# Side-chain changes in a nanobody against a ClbS/DfsB family protein

How do you hold a polar loop that has aromatic residues on its flanks and both acidic and basic side chains nearby? That was the problem at this site on a bacterial ClbS/DfsB family four-helix bundle protein.

Target sequence: MRTYSDKNELKEEVLKSYKKYIAEFNDIPEKLKDLRIDEVDRTPAENLAYQVGWTTLILKWESDEQSGLEVKTPTETFKWNQLGELYQHFTETYASLTIKELTAQLNDNVDAIGNMIDSMSDEVLFKPHMRNWADSATKNAVWEVYKFIHINTVAPFGTFRTKIRKWKKVALK

Starting nanobody: QLQLVESGGGLVQAGGSMRLSCAASRNVIDYEMGWHRQAPGKQRELVAKINIFSTEYADSVKGRFTISRDNTKNTVYLQMNSLKVEDTAVYYCAARALYEKDPYWGQGTQVTVSS

Computed backbone of the complex, before any changes:
Amino acid sequence: MRTYSDKNELKEEVLKSYKKYIAEFNDIPEKLKDLRIDEVDRTPAENLAYQVGWTTLILKWESDEQSGLEVKTPTETFKWNQLGELYQHFTETYASLTIKELTAQLNDNVDAIGNMIDSMSDEVLFKPHMRNWADSATKNAVWEVYKFIHINTVAPFGTFRTKIRKWKKVALK
Amino acid sequence: QLQLVESGGGLVQAGGSMRLSCAASRNVIDYEMGWHRQAPGKQRELVAKINIFSTEYADSVKGRFTISRDNTKNTVYLQMNSLKVEDTAVYYCAARALYEKDPYWGQGTQVTVSS
């Protein structure tokens, strides 16, 4: 997994990778948001719903724990061995939204993640055992908070950008 | 892309033990790694899987098989103890990024348990 020298580098990479990712949706017609092609595993709407779902969850875990609540991850309903069901739930939750509406929600979530990073010290982000929701989530590892931010932002913004570009090459030719 | 190479299969007597290995071509610490098997005439079924969040076993192998990983070698293992004839199958390594719907697959290794 990629490392970062401090929280400013982490935030900068989140925002940079997001800008590249979200720009890929500017030229996708709304009528094609649910068009499935064999070459990729997700439609444009499913691609965006994945991001909205996870960015919403990490923001909620932090907010709930800071308010004194016990956090169950990934959700109260879905366990970590039910990720396929969780992804289907993301798709269904946002099924009525347009690409524009999904983009607007994701913009707000990424901005909120940037603010969350600003509110944390480097110690909170880069040392183990700084959040109960992080410790309870990883049964087979000890992960710092920055790793959860990374796998829900920088990493999927890169790989899902590749997927949507491949979708566009087939669907928009 | 991600390449997976299984090793360690072969012939073993019932009641015996065997360890399978699966080496990944790059770092997979944030992947779900697993073993599936396909007996002749049957569908491929999950045997065991492991990621940073959880470990899961098929009911038919609980208490007999152990999945583990060595992140420094990018390798996942399946320790198979108390082997039964019904464990005879081709065993496939699988690796799935947590964001993917579908895994990458290895080529498979034959395990044959003789009575």

All structures and binding outcomes here were computed predictions, not measurements. Numbering is sequential along each chain rather than by an antibody scheme. Each variant was made from and compared with the reference, meaning the best design so far, initially the starting nanobody.

## Ile52Lys

Ile52Lys on the binder sent predicted binding far below the reference. In CDR2, Ile52 had packed against the target's Thr138, Ala141 and Trp143 while hydrogen bonding, backbone to backbone, with Lys139 and Asn140. The variant gave no reliable pose. A charged amine may have been a poor fit beside these largely nonpolar surfaces.

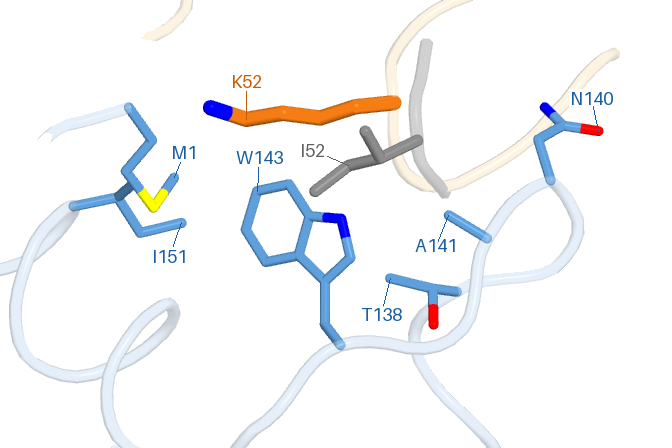
Ile52Lys, with the old side chain gray, the new one orange, and target residues including Thr138, Ala141 and Trp143 blue. Here and below, any dashes link polar atoms that lie close in one sampled model; only those that persist from model to model count as bonds in the text.

## Ser54Gly/Lys101Gln

With Ser54Gly/Lys101Gln introduced, the computed verdict was severe impairment. Ser54 in CDR2 had made a backbone hydrogen bond with target Asn140. Lys101 in CDR3 had bonded to the target's Asp41 backbone and paired with Glu46, despite lying near Arg36 and Arg42. No dependable complex emerged, and either a floppier CDR2 or the missing charge could have been responsible.

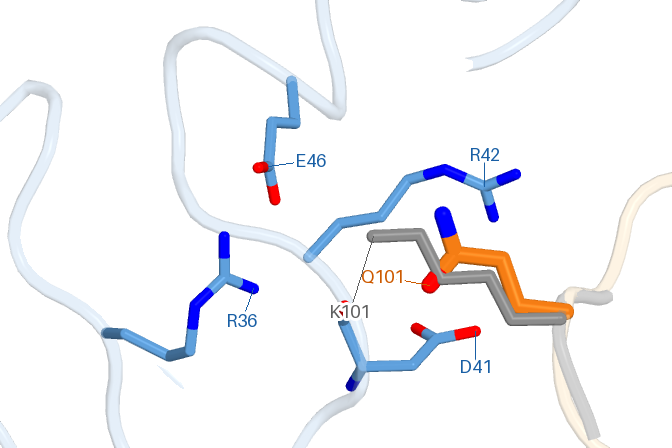
Lys101Gln with target Arg36, Asp41, Arg42 and Glu46.

## Ile52Thr

For predicted binding, Ile52Thr was about neutral, and the reference stayed. Threonine kept the backbone bonds and the packing against target Thr138 and Trp143, but lost Ala141. Elsewhere, binder Phe53, Glu56 and Leu98 gained contacts with target Trp143, Asn81 and Leu83, respectively, while binder Lys101 lost its bond to target Asp41. Position 52 apparently tolerated a smaller, uncharged polar group.

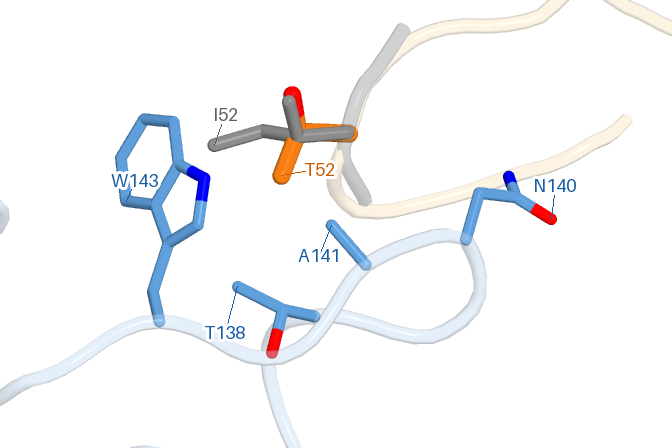
Ile52Thr with target Thr138, Asn140, Ala141 and Trp143.

## Tyr99Leu/Glu100Asp

Against this target, Tyr99Leu/Glu100Asp was modelled as strongly unfavorable. In CDR3, Tyr99 had rested against the target's helical Tyr50, Thr159 and Phe160, and Glu100 had formed a salt bridge with target Lys163. The variant could not be placed with confidence. Leucine may have covered that surface less well than a broad ring, though the acid was shortened at the same time.

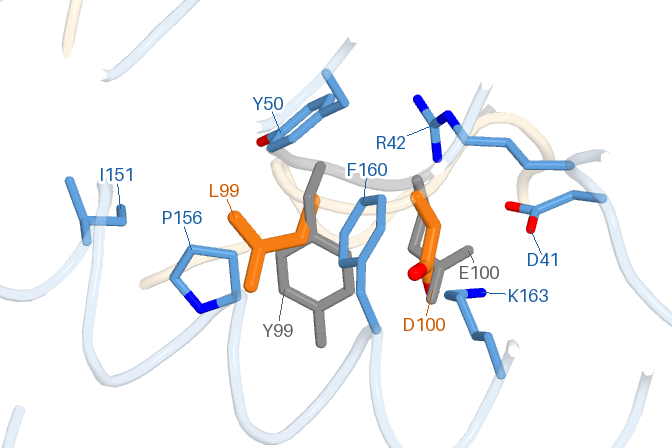
Tyr99Leu/Glu100Asp with target residues including Asp41, Tyr50, Phe160 and Lys163.

## Ile52Met

Ile52Met improved predicted affinity and became the reference. Methionine retained the backbone bonds and the packing against target Thr138 and Trp143, while giving up Ala141. Binder Leu98 picked up target Leu83, and binder Lys101 moved away from the like-charged target Arg42. A flexible nonpolar chain may have fitted more comfortably, but threonine had produced similar contacts without a gain.

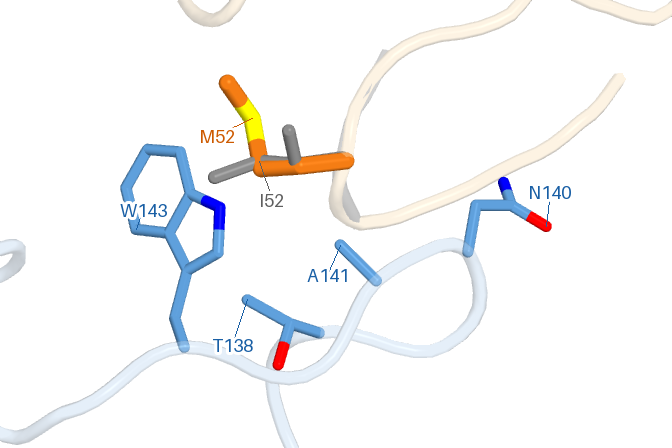
Ile52Met with target Thr138, Asn140, Ala141 and Trp143.

## Glu100Asp/Lys101His

After Glu100Asp/Lys101His, the binder was expected to bind tighter, and both changes joined Met52 in the reference. Asp100 preserved the salt bridge to target Lys163 and remained near the target's acidic Asp41. His101 packed against and hydrogen bonded to that aspartate, whose backbone lysine had bonded to, and the close approach of like charges at target Arg36 disappeared. A mostly neutral histidine plausibly suited this mixed patch, although neither change was tested alone.

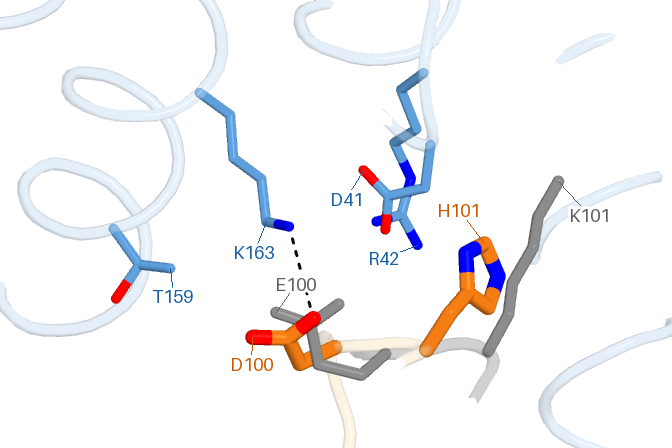
Glu100Asp/Lys101His with target Asp41, Arg42, Thr159 and Lys163.

## Met52Ile/Leu98Val

Met52Ile/Leu98Val took modelled binding sharply down from the reference. Isoleucine regained target Ala141, and Val98 in CDR3 kept leucine's contact with target Leu83 and its backbone bond with Tyr87. The losses lay elsewhere: binder Asp30 left target Met1 and Trp143, and binder Phe53 left target Ala137. Two beta-branched residues may have nudged the loops out of place, but their shares could not be separated.

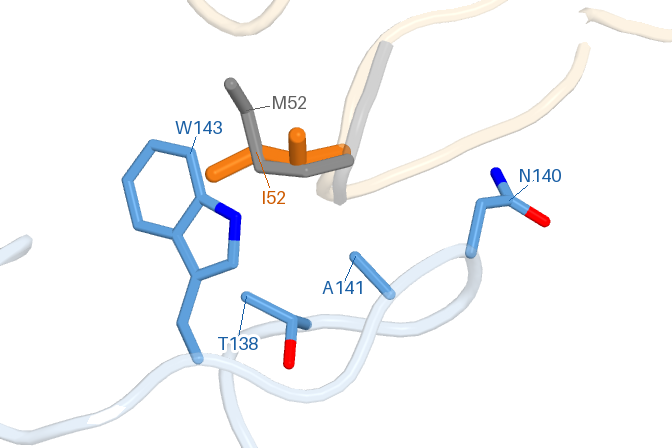
Met52Ile with target Thr138, Asn140, Ala141 and Trp143.

## Thr55Tyr

Once Thr55Tyr was introduced, the prediction was a large impairment. This CDR2 threonine had hydrogen bonded to target Asn140, whereas tyrosine merely leaned against it. Binder His101 also lost its bond to target Asp41, and binder Asp30 its packing against target Met1 and Trp143. The bulky ring probably could not place a hydroxyl where the short side chain had.

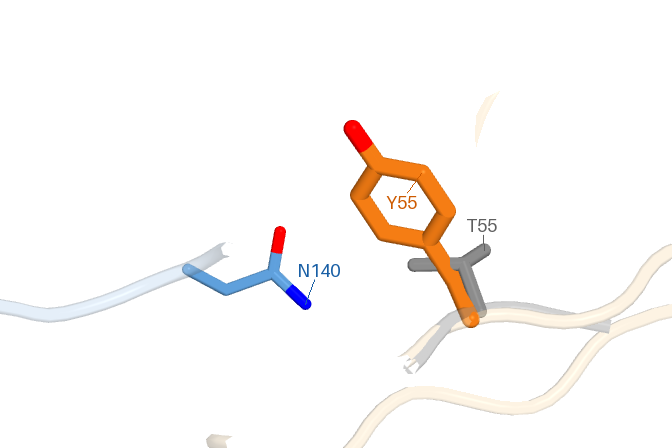
Thr55Tyr with target Asn140.

## Asn51Tyr

For computed binding, Asn51Tyr was highly detrimental. Asn51 in CDR2 had shared a backbone hydrogen bond with target Asn140, and its replacement left no trustworthy pose. Asparagine often stabilizes turns, so a large ring here may have distorted the stretch that met the target loop.

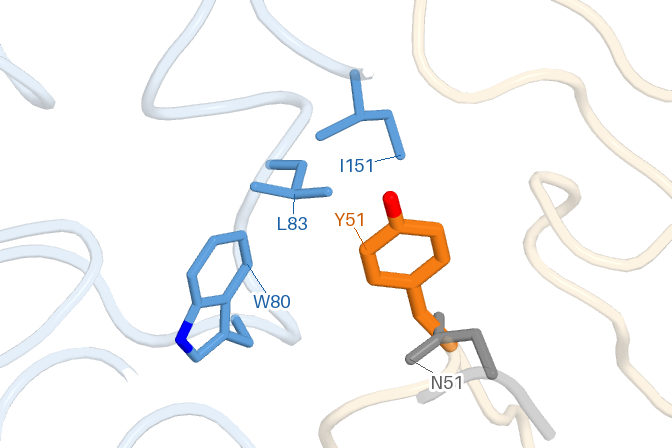
Asn51Tyr with target Trp80, Leu83 and Ile151.

## Asp30Thr

Asp30Thr came out as very unfavorable in the prediction. In the reference, this CDR1 aspartate lay against target Met1 and Trp143. Threonine removed the charge and added a branch next to the backbone. Either might have mattered, but there was no convincing complex to inspect.

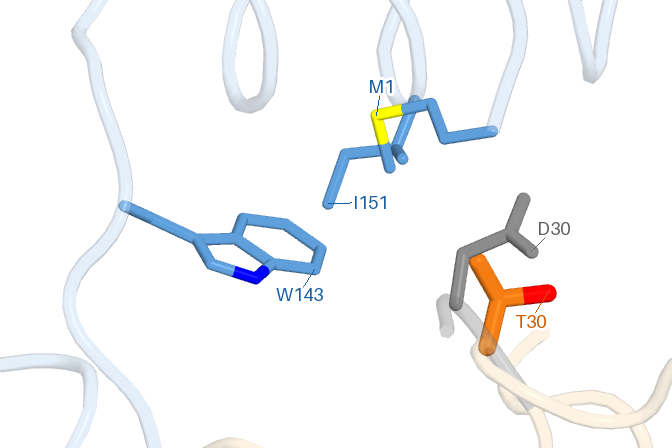
Asp30Thr with target Met1, Trp143 and Ile151.

## Asn27Gly/Asp100Leu

Asn27Gly/Asp100Leu greatly weakened predicted affinity. Asn27 in CDR1 had hydrogen bonded to the backbone of target Met1, and Asp100 had paired with target Lys163. Neither replacement offered a polar side chain, and the binder's placement became uncertain. The loss of either interaction could have contributed.

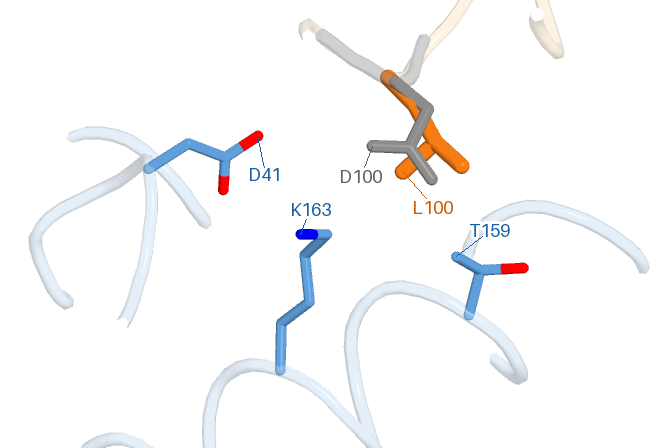
Asp100Leu with target Asp41, Thr159 and Lys163.

## Asp30Leu/Asp100Tyr

After Asp30Leu/Asp100Tyr, the binder was expected to bind far more loosely. Larger, uncharged residues replaced the acid beside target Met1 and Trp143 and the acid paired with target Lys163. No credible pose resulted. Added hydrophobic bulk seemed a poor trade for the carboxylates, though neither position could be singled out.

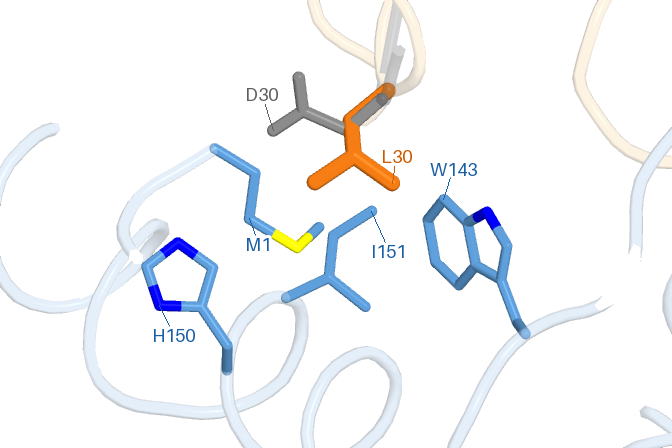
Asp30Leu, laid onto the earlier design's pose, with target Met1, Trp143, His150 and Ile151.

## Asn51Asp

Asn51Asp on the binder brought predicted binding steeply down. Aspartate is nearly the same shape as the asparagine that had made the backbone bond with target Asn140, yet no reliable complex formed in the model. Together with the tyrosine result, this suggested that the small neutral amide mattered, perhaps as a hydrogen bond donor shaping CDR2.

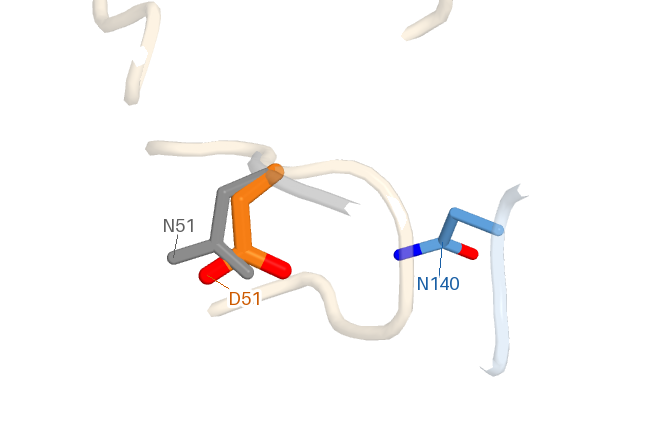
Asn51Asp, laid onto the earlier design's pose, with target Asn140.

## Phe53Thr/Leu98Ile

With Phe53Thr/Leu98Ile, the modelled verdict was major impairment. Phe53 in CDR2 had nestled among target Trp80, Ala137, Thr138 and Phe148, while Leu98 had met target Leu83 and Tyr87. The variant lacked a well-defined pose. Threonine was probably too small and polar for that aromatic patch, but the branching at position 98 may also have hurt.

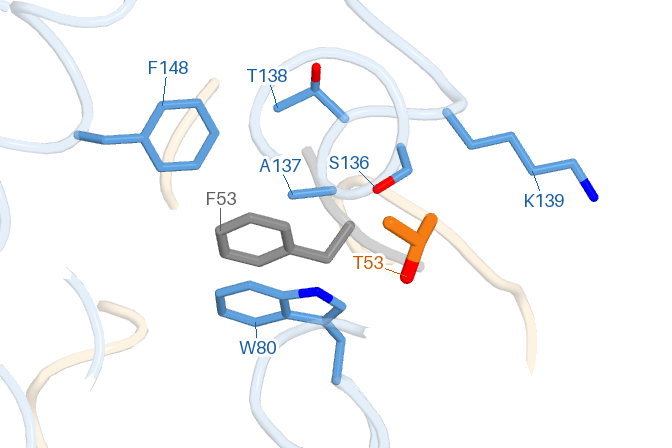
Phe53Thr with target residues including Trp80, Ala137, Thr138 and Phe148.

## Met52Pro

Met52Pro greatly improved predicted affinity and entered the reference alongside Asp100 and His101. Proline kept the backbone bonds with target Lys139 and Asn140 and the contact with Trp143, but dropped Thr138. Binder Phe53 gained target Trp143, and binder Asp100 gained target Thr159. Meanwhile, binder Asp30 released target Trp143, and binder Leu98 lost its hold on target Leu83 and Tyr87.

Extra packing was therefore no obvious explanation. Proline restricts the backbone while leaving its carbonyl free to accept hydrogen bonds, so it may have held CDR2 in the bound shape better than the other residues tried here.

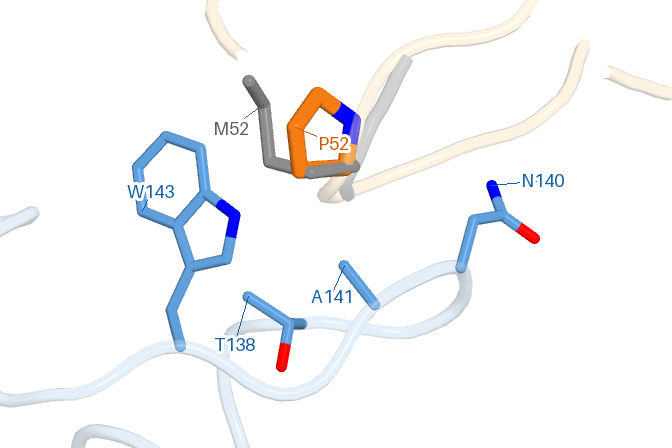
Met52Pro with target Thr138, Asn140, Ala141 and Trp143.

## Phe53Leu/Leu98Gln

After Phe53Leu/Leu98Gln, much looser binding was predicted. Leu53 touched the same target residues as phenylalanine, and Gln98 met target Ala155 where leucine had only grazed the surface. However, the pose shifted. Binder Asn27 lost its bond to target Met1, and binder Tyr99 lost target Ala155 and Pro156. Binder Asp30 gained a hydrogen bond to target Trp143 and a salt bridge to Lys147, apparently without compensating. Either change could have driven the shift.

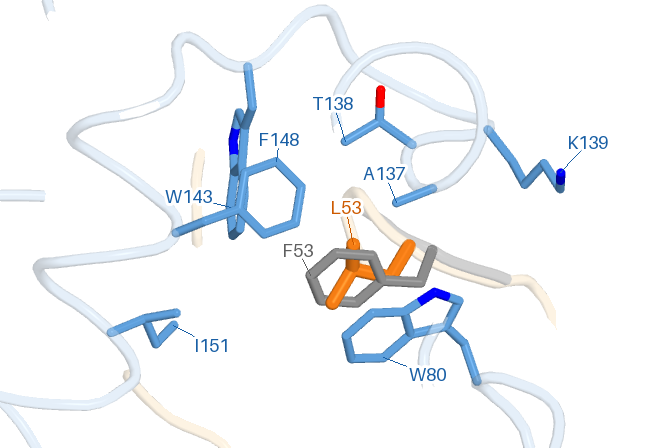
Phe53Leu with target residues including Trp80, Ala137, Thr138, Trp143 and Phe148.

## Asp30Ala

Asp30Ala left computed binding far below the reference. Aspartate had touched target Met1, whereas alanine settled against target Trp143. That small exchange did not explain so large a drop. The acid may have supplied a longer-range attraction, for example toward target Lys147.

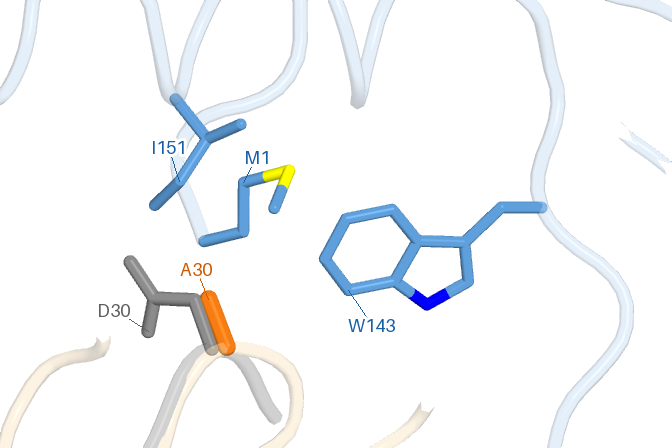
Asp30Ala with target Met1, Trp143 and Ile151.

## Asp30Gly

When Asp30Gly was introduced, the predicted verdict was again heavy impairment. Glycine gave up the packing against target Met1 and only brushed it, Trp143 and Ile151, although binder Tyr99 gained target Tyr50 and Ile151. Every replacement at position 30 had removed the carboxylate and fared badly regardless of size, which pointed to a role in electrostatics or CDR1 shape.

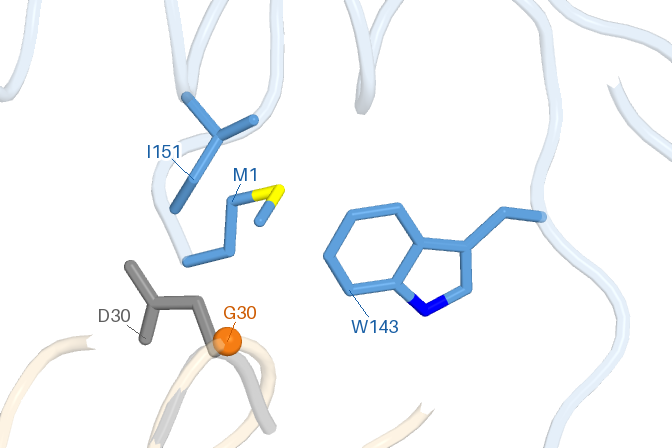
Asp30Gly with target Met1, Trp143 and Ile151.

## The design with Ile52Pro/Glu100Asp/Lys101His

The best design overall differed from the start by Ile52Pro/Glu100Asp/Lys101His. It ranked far above the start in predicted binding, and its interface was modelled with confidence.

Final sequence: QLQLVESGGGLVQAGGSMRLSCAASRNVIDYEMGWHRQAPGKQRELVAKINPFSTEYADSVKGRFTISRDNTKNTVYLQMNSLKVEDTAVYYCAARALYDHDPYWGQGTQVTVSS

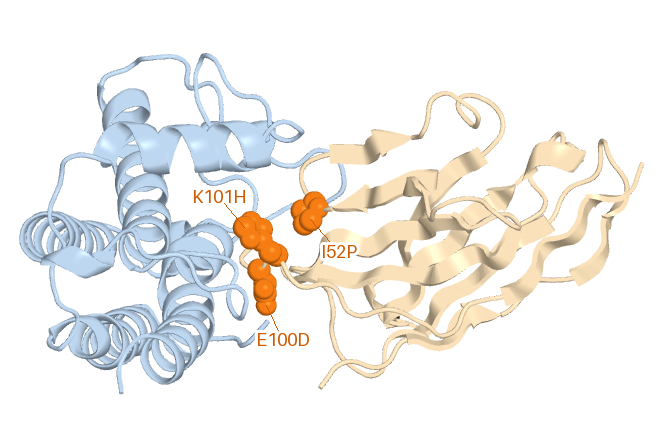
The whole final complex, with the target pale blue, the binder pale orange and the side chains that differ from the start as orange spheres.

## What this target wants from a binder

The predictions favored a CDR2 that hydrogen bonded to the target loop at Lys139 and Asn140. On the binder, that meant asparagine at 51, proline at 52 and a short hydroxyl side chain at 55, with Phe53 set among the target's Trp80, Trp143 and Phe148. In CDR1, they favored keeping Asp30.

In CDR3, the preferred combination was Tyr99 against the target helix, Asp100 paired with target Lys163, and His101 hydrogen bonded to target Asp41 and Arg42. The evidence for binder positions 53 and 98 to 101 was less direct, since they were changed only in double variants.

The predictions disfavored lysine at 52, aspartate or tyrosine at 51, tyrosine at 55, and every replacement tried at 30. They also went against each variant that removed the binder's aromatic ring at 53 or 99, its leucine at 98 or its acid at 100.